Scientist: The target is a PqqD family chaperone from lasso peptide biosynthesis, possibly just one domain of it. Its sequence: MLKPSPHVVLTKSQDAAVLLDKRSGSYYRLNPLAVAVYEGLAAGTSQEAVVEELQARFPDARERIEGDVARLIASLRSARLLADA
The starting binder is a nanobody, numbered sequentially along the chain: DVQLVESGGGSVQAGGSLRLSCAASGRTSSIFAMAWFRQAPGKEREFVVAILRDTGDASYADSVKGRFTISVDNAKDTVYLQMNSLKPEDTAVYYCAAIYFDDGDPFSYKYWGLGTQVTVSS

This is the structural model for those sequences.
């Protein structure tokens, strides 16, 4: 089960949603898909359930969403912004 | 480009307080966030706190949360760091840093001050 890393906080400016890594001080910009995925995982929703919720909300993108979410999650894990529970 | 100048450092006994300032000049309108870092002798530089200029939303390293408070005065392009309940392990050179809003990922601190020394004796 994936969850946000404990040293990472989500914050929102007027112009952007960003993650702050409190160990490095680095900010990472999140697009709207990334915010939805991150917030779902932070709330305890599984990756599979996040994908299903997004597929229901955006039926025109249904076939691409699983791949897009998987790539996003891989990037967030590589940057140590997500961790296994 | 932006220049950052820290002030307010000094020596204080444990339990005391200091207030640091970081004044920004130059192209300050592009600053997205400002932060404080510190570096003790023989240690790597560590994050202390960052603040978003537009909302004032601040995030603190766990080691200083509850003791340090950051604020921003956007009219003066200055951030302040109020340091209370100081401990000897807070002894370090404190650096102000800034991030422009840019296309980079991750955003990187490209502008740094020269630092101000804080010494906390027991």
């Amino acid at each position: 089960m994936l969850k946000p890393s404990p040293h990472v906080v989500l914050t929102k400016s007027q112009d952007a949603a960003v993650l702050l890594d409190k160990r490095s001080g680095s900010y990472y910009r999140l697009n709207p898909l990334a915010v939805a995925v991150y917030e779902g995982l932070a709330a305890g929703t599984s990756q599979e359930a996040v994908v299903e919720e997004l597929q229901a909300r955006f039926p025109d993108a249904r076939e691409r969403i699983e791949g897009d979410v998987a790539r996003l999650i891989a990037s967030l894990r590589s940057a140590r912004l997500l961790a296994d529970a | 480009d932006v220049q950052l100048v820290e002030s307010g450092g000094g020596s204080v006994q444990a339990g005391g307080s200091l207030r640091l300032s970081c004044a920004a000049s130059g192209r300050t309108s592009s600053i997205f966030a400002m932060a404080w870092f510190r570096q003790a002798p023989g240690k790597e530089r560590e994050f202390v706190v960052a603040i978003l200029r537009d909302t004032g939303d601040a995030s603190y390293a766990d080691s200083v949360k509850g003791r340090f408070t950051i604020s921003v005065d956007n009219a003066k392009d200055t951030v302040y760091l109020q340091m209370n309940s100081l401990k000897p392990e807070d002894t370090a050179v404190y650096y102000c840093a800034a991030i422009y809003f840019d296309d980079g990922d991750p955003f990187s601190y490209k502008y740094w001050g020269l630092g101000t020394q804080v010494t906390v004796s027991s």
Which part of the target does it face?

Colleague: Mostly strands and the loops joining them. The target's G25, S26, Y27, Y28 and R29 form one strand, with V9, T11, K12, V18 and L20 on others. Loop residues S13, Q14, D15, K22, R23 and S24 sit around them, and a helix with S75, L76 and A79 lies at the border. So the surface offers two tyrosines, small greasy patches, exposed backbone, basic K22 and R29, and acidic D15. Bear in mind that both the structures and the outcomes we discuss are computed, judged at the modelled interface; nothing here is measured.

Scientist: The first variant combines A33N in CDR1, I51K in CDR2 and F107I in CDR3. In the starting design, A33 and I51 have no steady target contact, and F107 only grazes the target's R29. Do these edits sacrifice binding strength?

Colleague: Yes, a great deal of it, by prediction. The model finds no trustworthy placement for the variant, so there are no new contacts to read. The charge that K51 brings in place of a greasy isoleucine may be a burden, but with three edits at once none can be singled out. The starting design remains the running best.

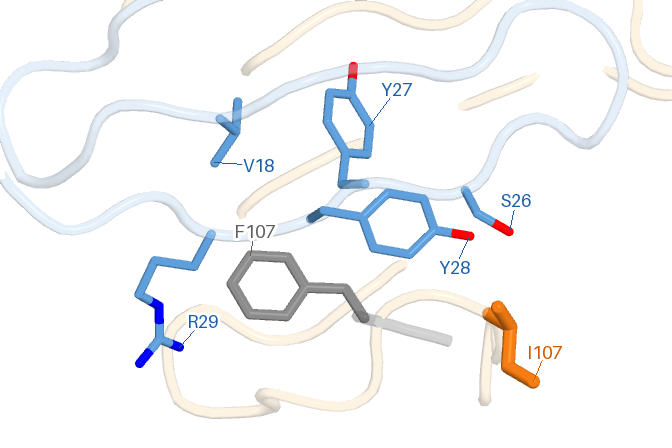
A33N, I51K, F107I: close-up of F107I laid onto the earlier design's pose, with the old side chain gray, the new one orange and the target's residues, including Y27, Y28 and R29, blue. These views use one predicted model apiece and draw its polar contacts as dashes; a bond that most other predictions lack is treated as absent in the text.

Scientist: Now F107L alone. The old phenylalanine has only that slight touch on R29. How does the edit affect affinity?

Colleague: Predicted affinity increases. The binder shifts in its pose, and L107 now rests against the target's Y27 and R29, while its backbone pairs with that of Y27. Elsewhere, the binder's F47 reaches S24, L52 reaches S13 and D54 reaches Q14. A flexible, greasy leucine probably suits the side of a tyrosine, though the shift makes it hard to separate side chain from pose. F107L is carried forward.

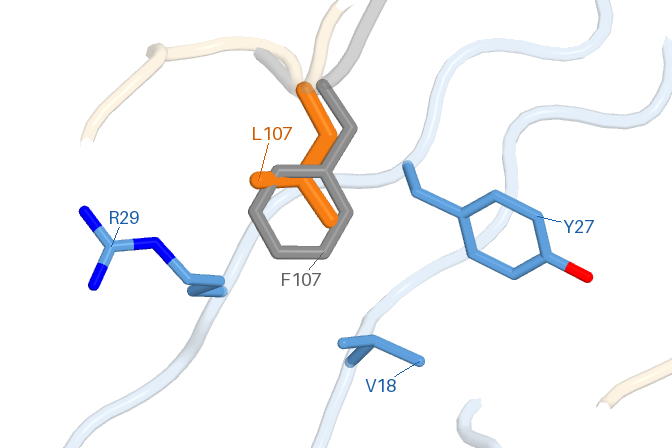
F107L: close-up with the target's V18, Y27 and R29.

Scientist: Next, L52Y in CDR2. In the running best, L52 nestles against the target's T11, S13 and Y27. What would you expect?

Colleague: Much weaker binding, if the prediction holds. The variant gets no dependable pose, so Y52's contacts can't be described. Tyrosine is larger and more rigid than leucine, and probably doesn't fit the space L52 fills. L52 stays.

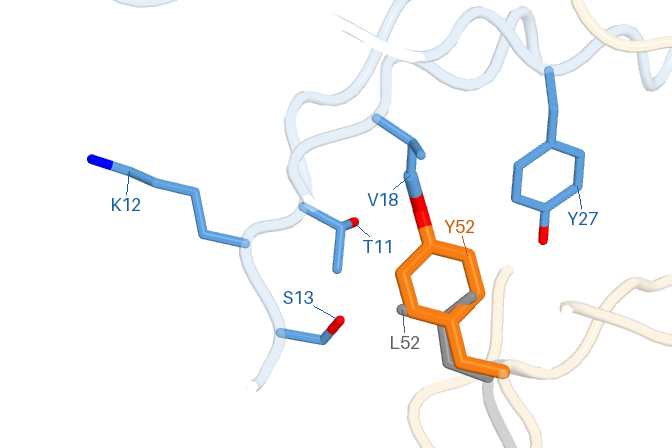
L52Y: close-up with the target's T11, K12, S13, V18 and Y27.

Scientist: Then F101L in CDR3. F101 lies against the target's A16 and R29. Does trimming it to leucine sacrifice strength?

Colleague: No, predicted strength improves. Yet L101 keeps only A16. The binder's T55 also loses S13, the backbone of D103 loses its hydrogen bond to R29, and L107 moves off R29. The contacts don't explain the gain, so I'd leave the reason open. F101L joins F107L in the running best.

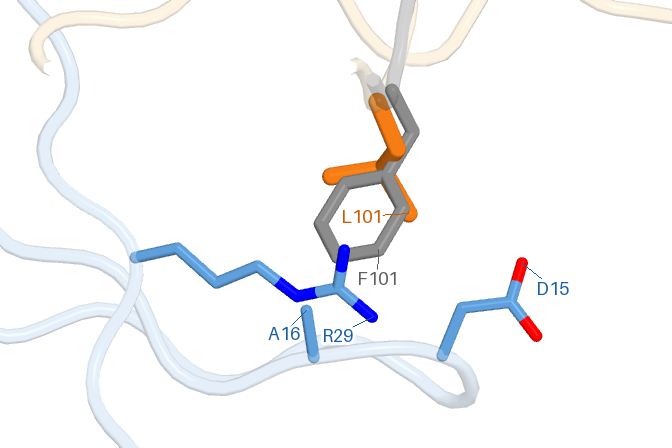
F101L: close-up with the target's D15, A16 and R29.

Scientist: The next variant carries I51V and S59F in CDR2 and Y109F in CDR3. I51 just grazes Y27, and S59 is lightly in reach of V9, T11, L20 and K22. Y109 packs against G25, and its side chain hydrogen-bonds to that residue's backbone. What happens to affinity?

Colleague: It decreases sharply in the prediction, and the model can't place the variant reliably. S59F adds the most bulk and might crowd the strands, but the three edits come together, so that is only a possibility. None of them is kept.

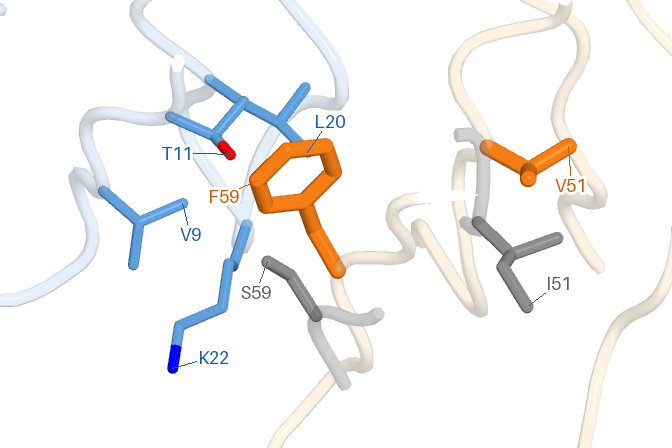
I51V, S59F, Y109F: close-up of S59F and I51V with the target's V9, T11, L20 and K22.

Scientist: Another triple, all in CDR3: I99T, P106A and Y109N. I99 sits on the target's Y27, P106 covers S26 and Y28, and Y109 holds G25 as before. What should I expect?

Colleague: Far weaker binding, most likely, since the computed pose is again unreliable. All three edits shrink a side chain that touches the target, so the loop may simply lose too much contact surface. Which loss matters most can't be told from this variant. The running best is unchanged.

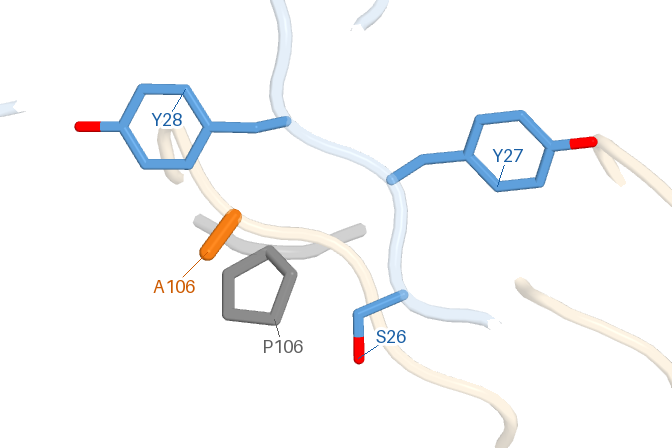
I99T, P106A, Y109N: close-up of P106A with the target's S26, Y27 and Y28.

Scientist: Take position 99 alone, then: I99Y. The isoleucine packs against Y27. Does a tyrosine there cost strength?

Colleague: Yes, the prediction says it does, though less drastically. On paper Y99 looks good: it keeps Y27, adds G25, and its side chain hydrogen-bonds to G25's backbone. The binder's F32 gains Y27, F37 gains G25, and the backbone of Y60 bonds to K22. Against that, F32 leaves S13 and V18, and F47 leaves S24. The contact list doesn't settle why the balance is negative; the bulk of tyrosine may disturb its neighbours. I99 stays.

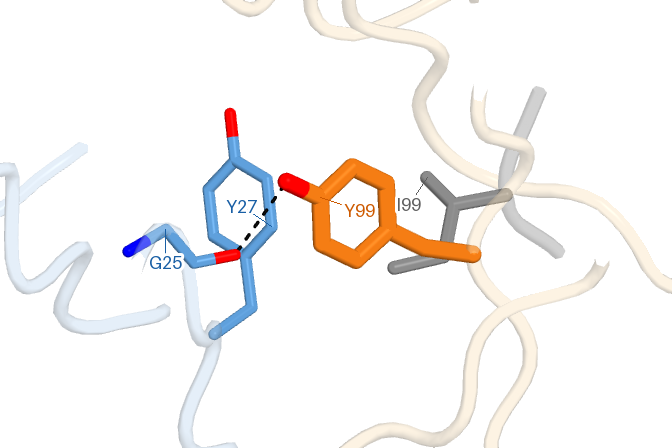
I99Y: close-up with the target's G25 and Y27.

Scientist: D105G next. D105 barely reaches the target's Y28, so it looks expendable. How does the edit affect affinity?

Colleague: Predicted affinity drops heavily. G105 does gain a backbone-to-backbone hydrogen bond with R29, and L101 and L107 both come to rest on R29, while P106 loses S26. Those contacts don't account for such a fall. One guess is that glycine, having no side chain, leaves the loop too flexible, but the contacts can't show that. D105 stays.

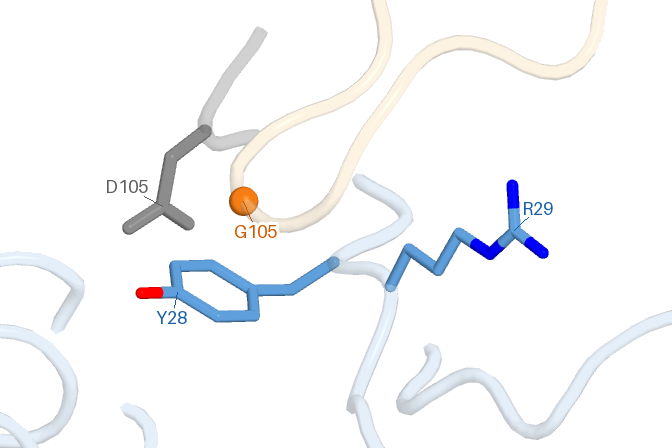
D105G: close-up with the old binder laid onto the new pose and the target's Y28 and R29.

Scientist: D57T in CDR2 swaps a charged side chain for a neutral one. D57 packs against the target's T11. Your expectation?

Colleague: Roughly unchanged binding, as modelled. T57 still packs against T11, S59 picks up L20, and F32 lets go of S13. Threonine is also small and polar, which probably makes it a fair stand-in, so the negative charge seems unnecessary here. With no gain, the running best keeps D57.

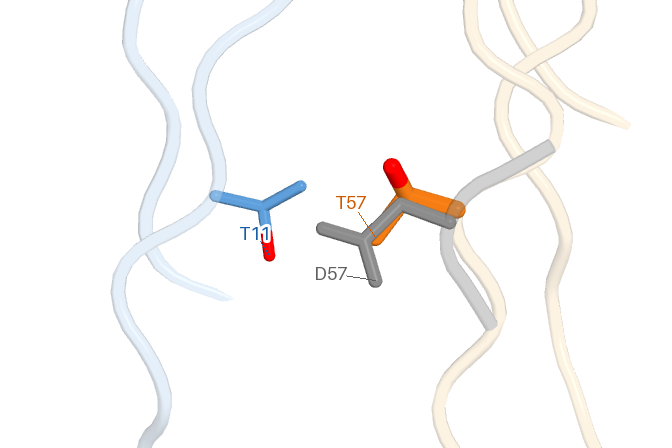
D57T: close-up with the target's T11.

Scientist: In CDR1, F32L. F32 lies against S13 and V18. Does leucine sacrifice strength?

Colleague: Yes, and severely, according to the prediction. L32 only brushes S13 and loses V18 altogether. D57 also comes away from T11, and P106 from S26. Leucine is smaller and lacks the flat aromatic ring, so it likely fills this spot poorly. F32 stays.

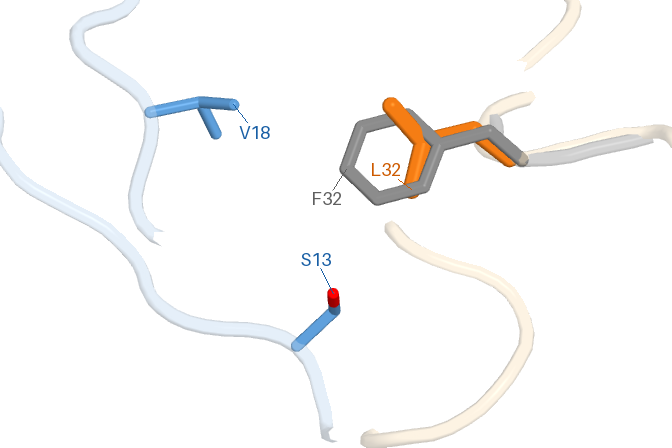
F32L: close-up with the target's S13 and V18.

Scientist: Back to 107, now L107V. The leucine packs on Y27 and pairs with its backbone. What does the shorter valine do to affinity?

Colleague: It lowers it markedly in the prediction. V107 still packs on Y27, but the backbone hydrogen bond is gone. F32 and D54 both lose S13, and P106 loses S26. Valine is shorter and branches right next to the backbone, which may be why it suits this strand-like pairing less well than leucine. L107 is retained.

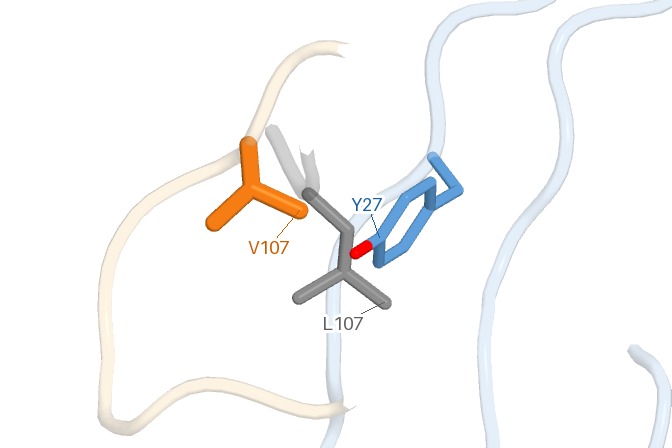
L107V: close-up with the target's Y27.

Scientist: P106D puts an acid where P106 covers S26 and Y28. What would you expect?

Colleague: Weaker binding, probably. D106 has no steady contact with the target. There are compensations: F32 reaches Y27, D57 hydrogen-bonds to T11 and S59 packs on L20. But L52 and D57 no longer pack on T11, and L101 leaves A16. A charged, water-loving side chain has little reason to settle on the greasy face of Y28, a likely cause of the loss. P106 stays.

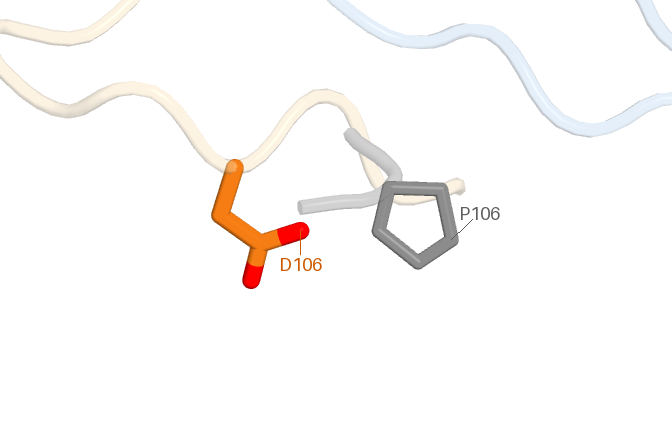
P106D: close-up with the old binder laid onto the new pose; no target residue is close enough to be drawn.

Scientist: The next variant makes three CDR3 edits: L101F, P106W and Y109K. L101 touches A16, P106 covers S26 and Y28, and Y109 packs on G25 and bonds to its backbone. Is strength sacrificed?

Colleague: No, predicted strength improves. W106 now spreads over Y28, L30, S75, L76, A79 and L81, reaching the target's helix, and its backbone pairs with that of R29. F101 packs on Y27 and R29. K109 has no steady contact, so Y109's bond to G25 is lost. F32 gains Y27, and F37 gains S24 and G25. D54 also moves away from like-charged D15, while F47 leaves S24 and L107 gives up its backbone bond with Y27. The broad, greasy surface of tryptophan is the likeliest contributor, but this variant alone can't divide the credit. All three edits are carried forward, which returns position 101 to phenylalanine.

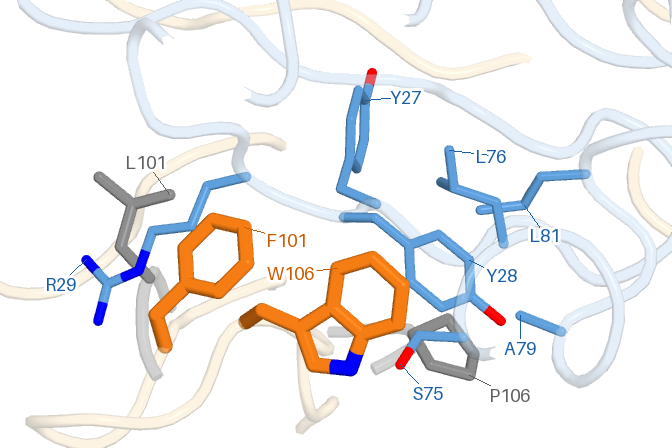
L101F, P106W, Y109K: close-up of P106W and L101F with the old binder laid onto the new pose and the target's Y27, Y28, R29, S75, L76, A79 and L81.

Scientist: On that new running best, I99Q. I99 still packs on Y27. What is the effect on affinity?

Colleague: No discernible effect is predicted. Q99 stays on Y27 and its side chain hydrogen-bonds to the backbone of G25. F101 gains V18, but F32 loses both S13 and V18. Gains and losses may roughly cancel. Y99 made that same bond to G25 in an earlier background and was still predicted weaker, so the bond is no guarantee. I99 is kept.

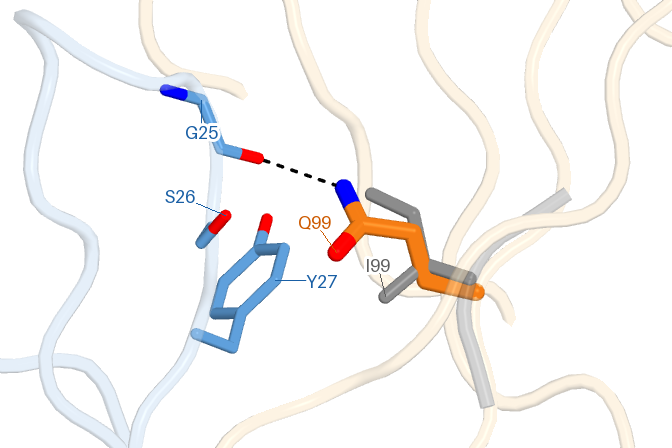
I99Q: close-up with the target's G25, S26 and Y27.

Scientist: W106G removes the tryptophan side chain, with its contacts to Y28, L30, S75, L76, A79 and L81, and leaves the rest alone. Expectation?

Colleague: Weaker binding, likely. G106 keeps the backbone pairing with R29 but loses everything the side chain covered. K110 gains a side-chain bond to S24's backbone and packs on G25, while the backbones of D102 and D105 lose their bonds to R29. This variant does isolate position 106: in this background the tryptophan side chain appears to help, probably through its large nonpolar surface. W106 stays.

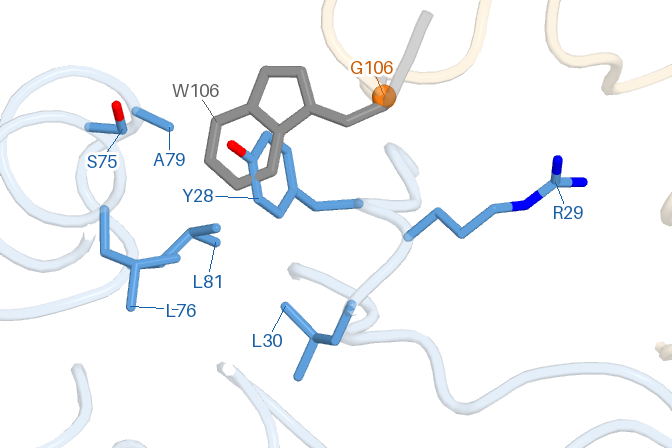
W106G: close-up with the target's Y28, R29, L30, S75, L76, A79 and L81.

Scientist: L107K swaps grease for charge. In the running best, L107 packs on Y28. Does that sacrifice strength?

Colleague: No, strength is predicted to improve. K107 packs on Y28 just as leucine did, and K110 now packs on G25 and hydrogen-bonds to S24's backbone. Lysine has a long, greasy stem that can lie along a tyrosine while its charge stays in water, which may be why the swap is welcome. L107K is carried forward.

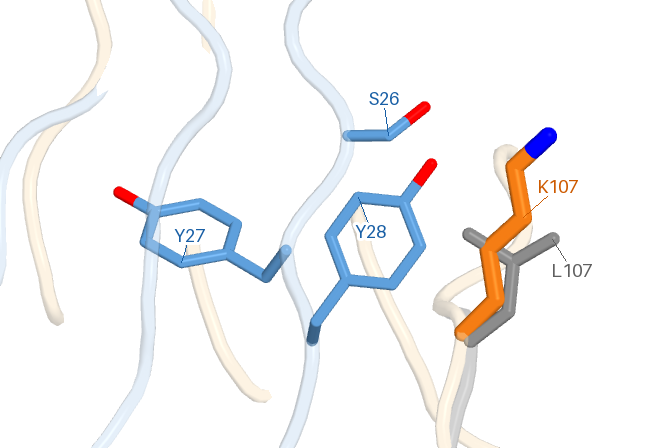
L107K: close-up with the target's S26, Y27 and Y28.

Scientist: One more triple: A33F, D57H and S108N. A33 packs on Y27 and D57 hydrogen-bonds to T11. S108 packs on Y27 and bonds to its backbone through both side chain and backbone. How does affinity respond?

Colleague: It falls steeply in the prediction, with no pose worth trusting. All three edits enlarge residues already in contact, so crowding is plausible, but the blame can't be assigned. The running best stands.

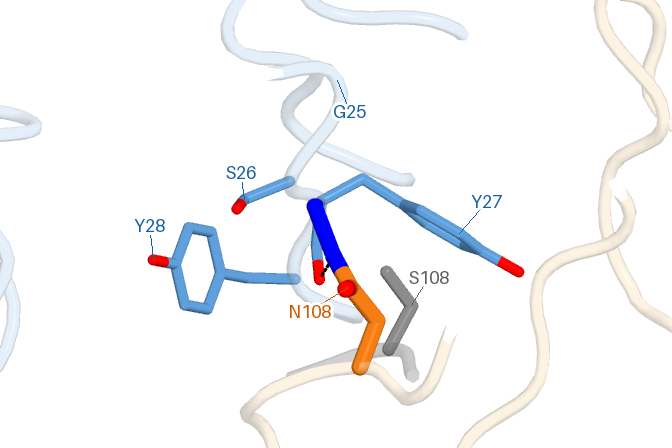
A33F, D57H, S108N: close-up of S108N with the target's G25, S26, Y27 and Y28.

Scientist: So where does that leave the design?

Colleague: The overall best is the variant with L107K. It differs from the start by P106W, F107K and Y109K, and is predicted to bind far better. Its sequence: DVQLVESGGGSVQAGGSLRLSCAASGRTSSIFAMAWFRQAPGKEREFVVAILRDTGDASYADSVKGRFTISVDNAKDTVYLQMNSLKPEDTAVYYCAAIYFDDGDWKSKKYWGLGTQVTVSS

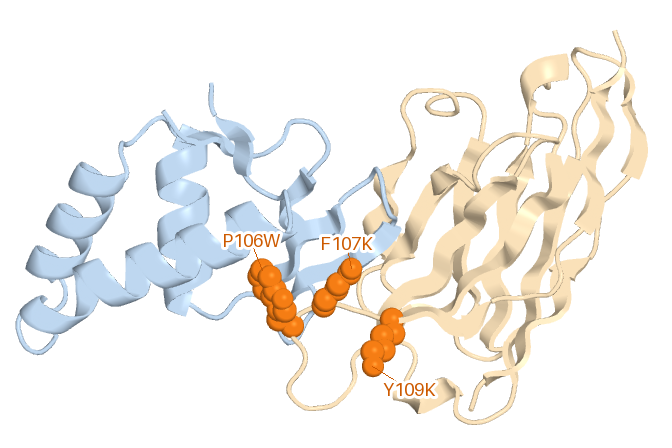
The whole final complex, with the target pale blue, the binder pale orange and the side chains that differ from the start as orange spheres.

Scientist: What does this target want from a binder?

Colleague: The predictions favor a CDR3 that lies along the G25 to R29 strand and extends to the helix. At 106 they favor a large aromatic: tryptophan covers Y28, S75, L76, A79 and L81, while glycine in its place, or aspartate in place of the earlier proline, looks worse. At 107 they favor a long side chain without a branch beside the backbone: leucine, then lysine, gained, and valine lost heavily. At 99, isoleucine and glutamine look equivalent, and tyrosine looks worse.

Position 101 is less clear, since leucine helped early and phenylalanine returned alongside W106. K109 also came in with other edits, so its own value is unknown. D105 should not become glycine, even though its contacts don't show why.

In the other loops, the predictions favor phenylalanine at 32, against S13, V18 and Y27, and leucine rather than tyrosine at 52. Position 57 needs something small and polar near T11; aspartate or threonine will do. A33 and S108 sit close to Y27, and enlarging them is risky, though that was only seen in combination. D62's salt bridge with K22 and K110's bonds to S24 and S26 look worth keeping, but neither residue was varied.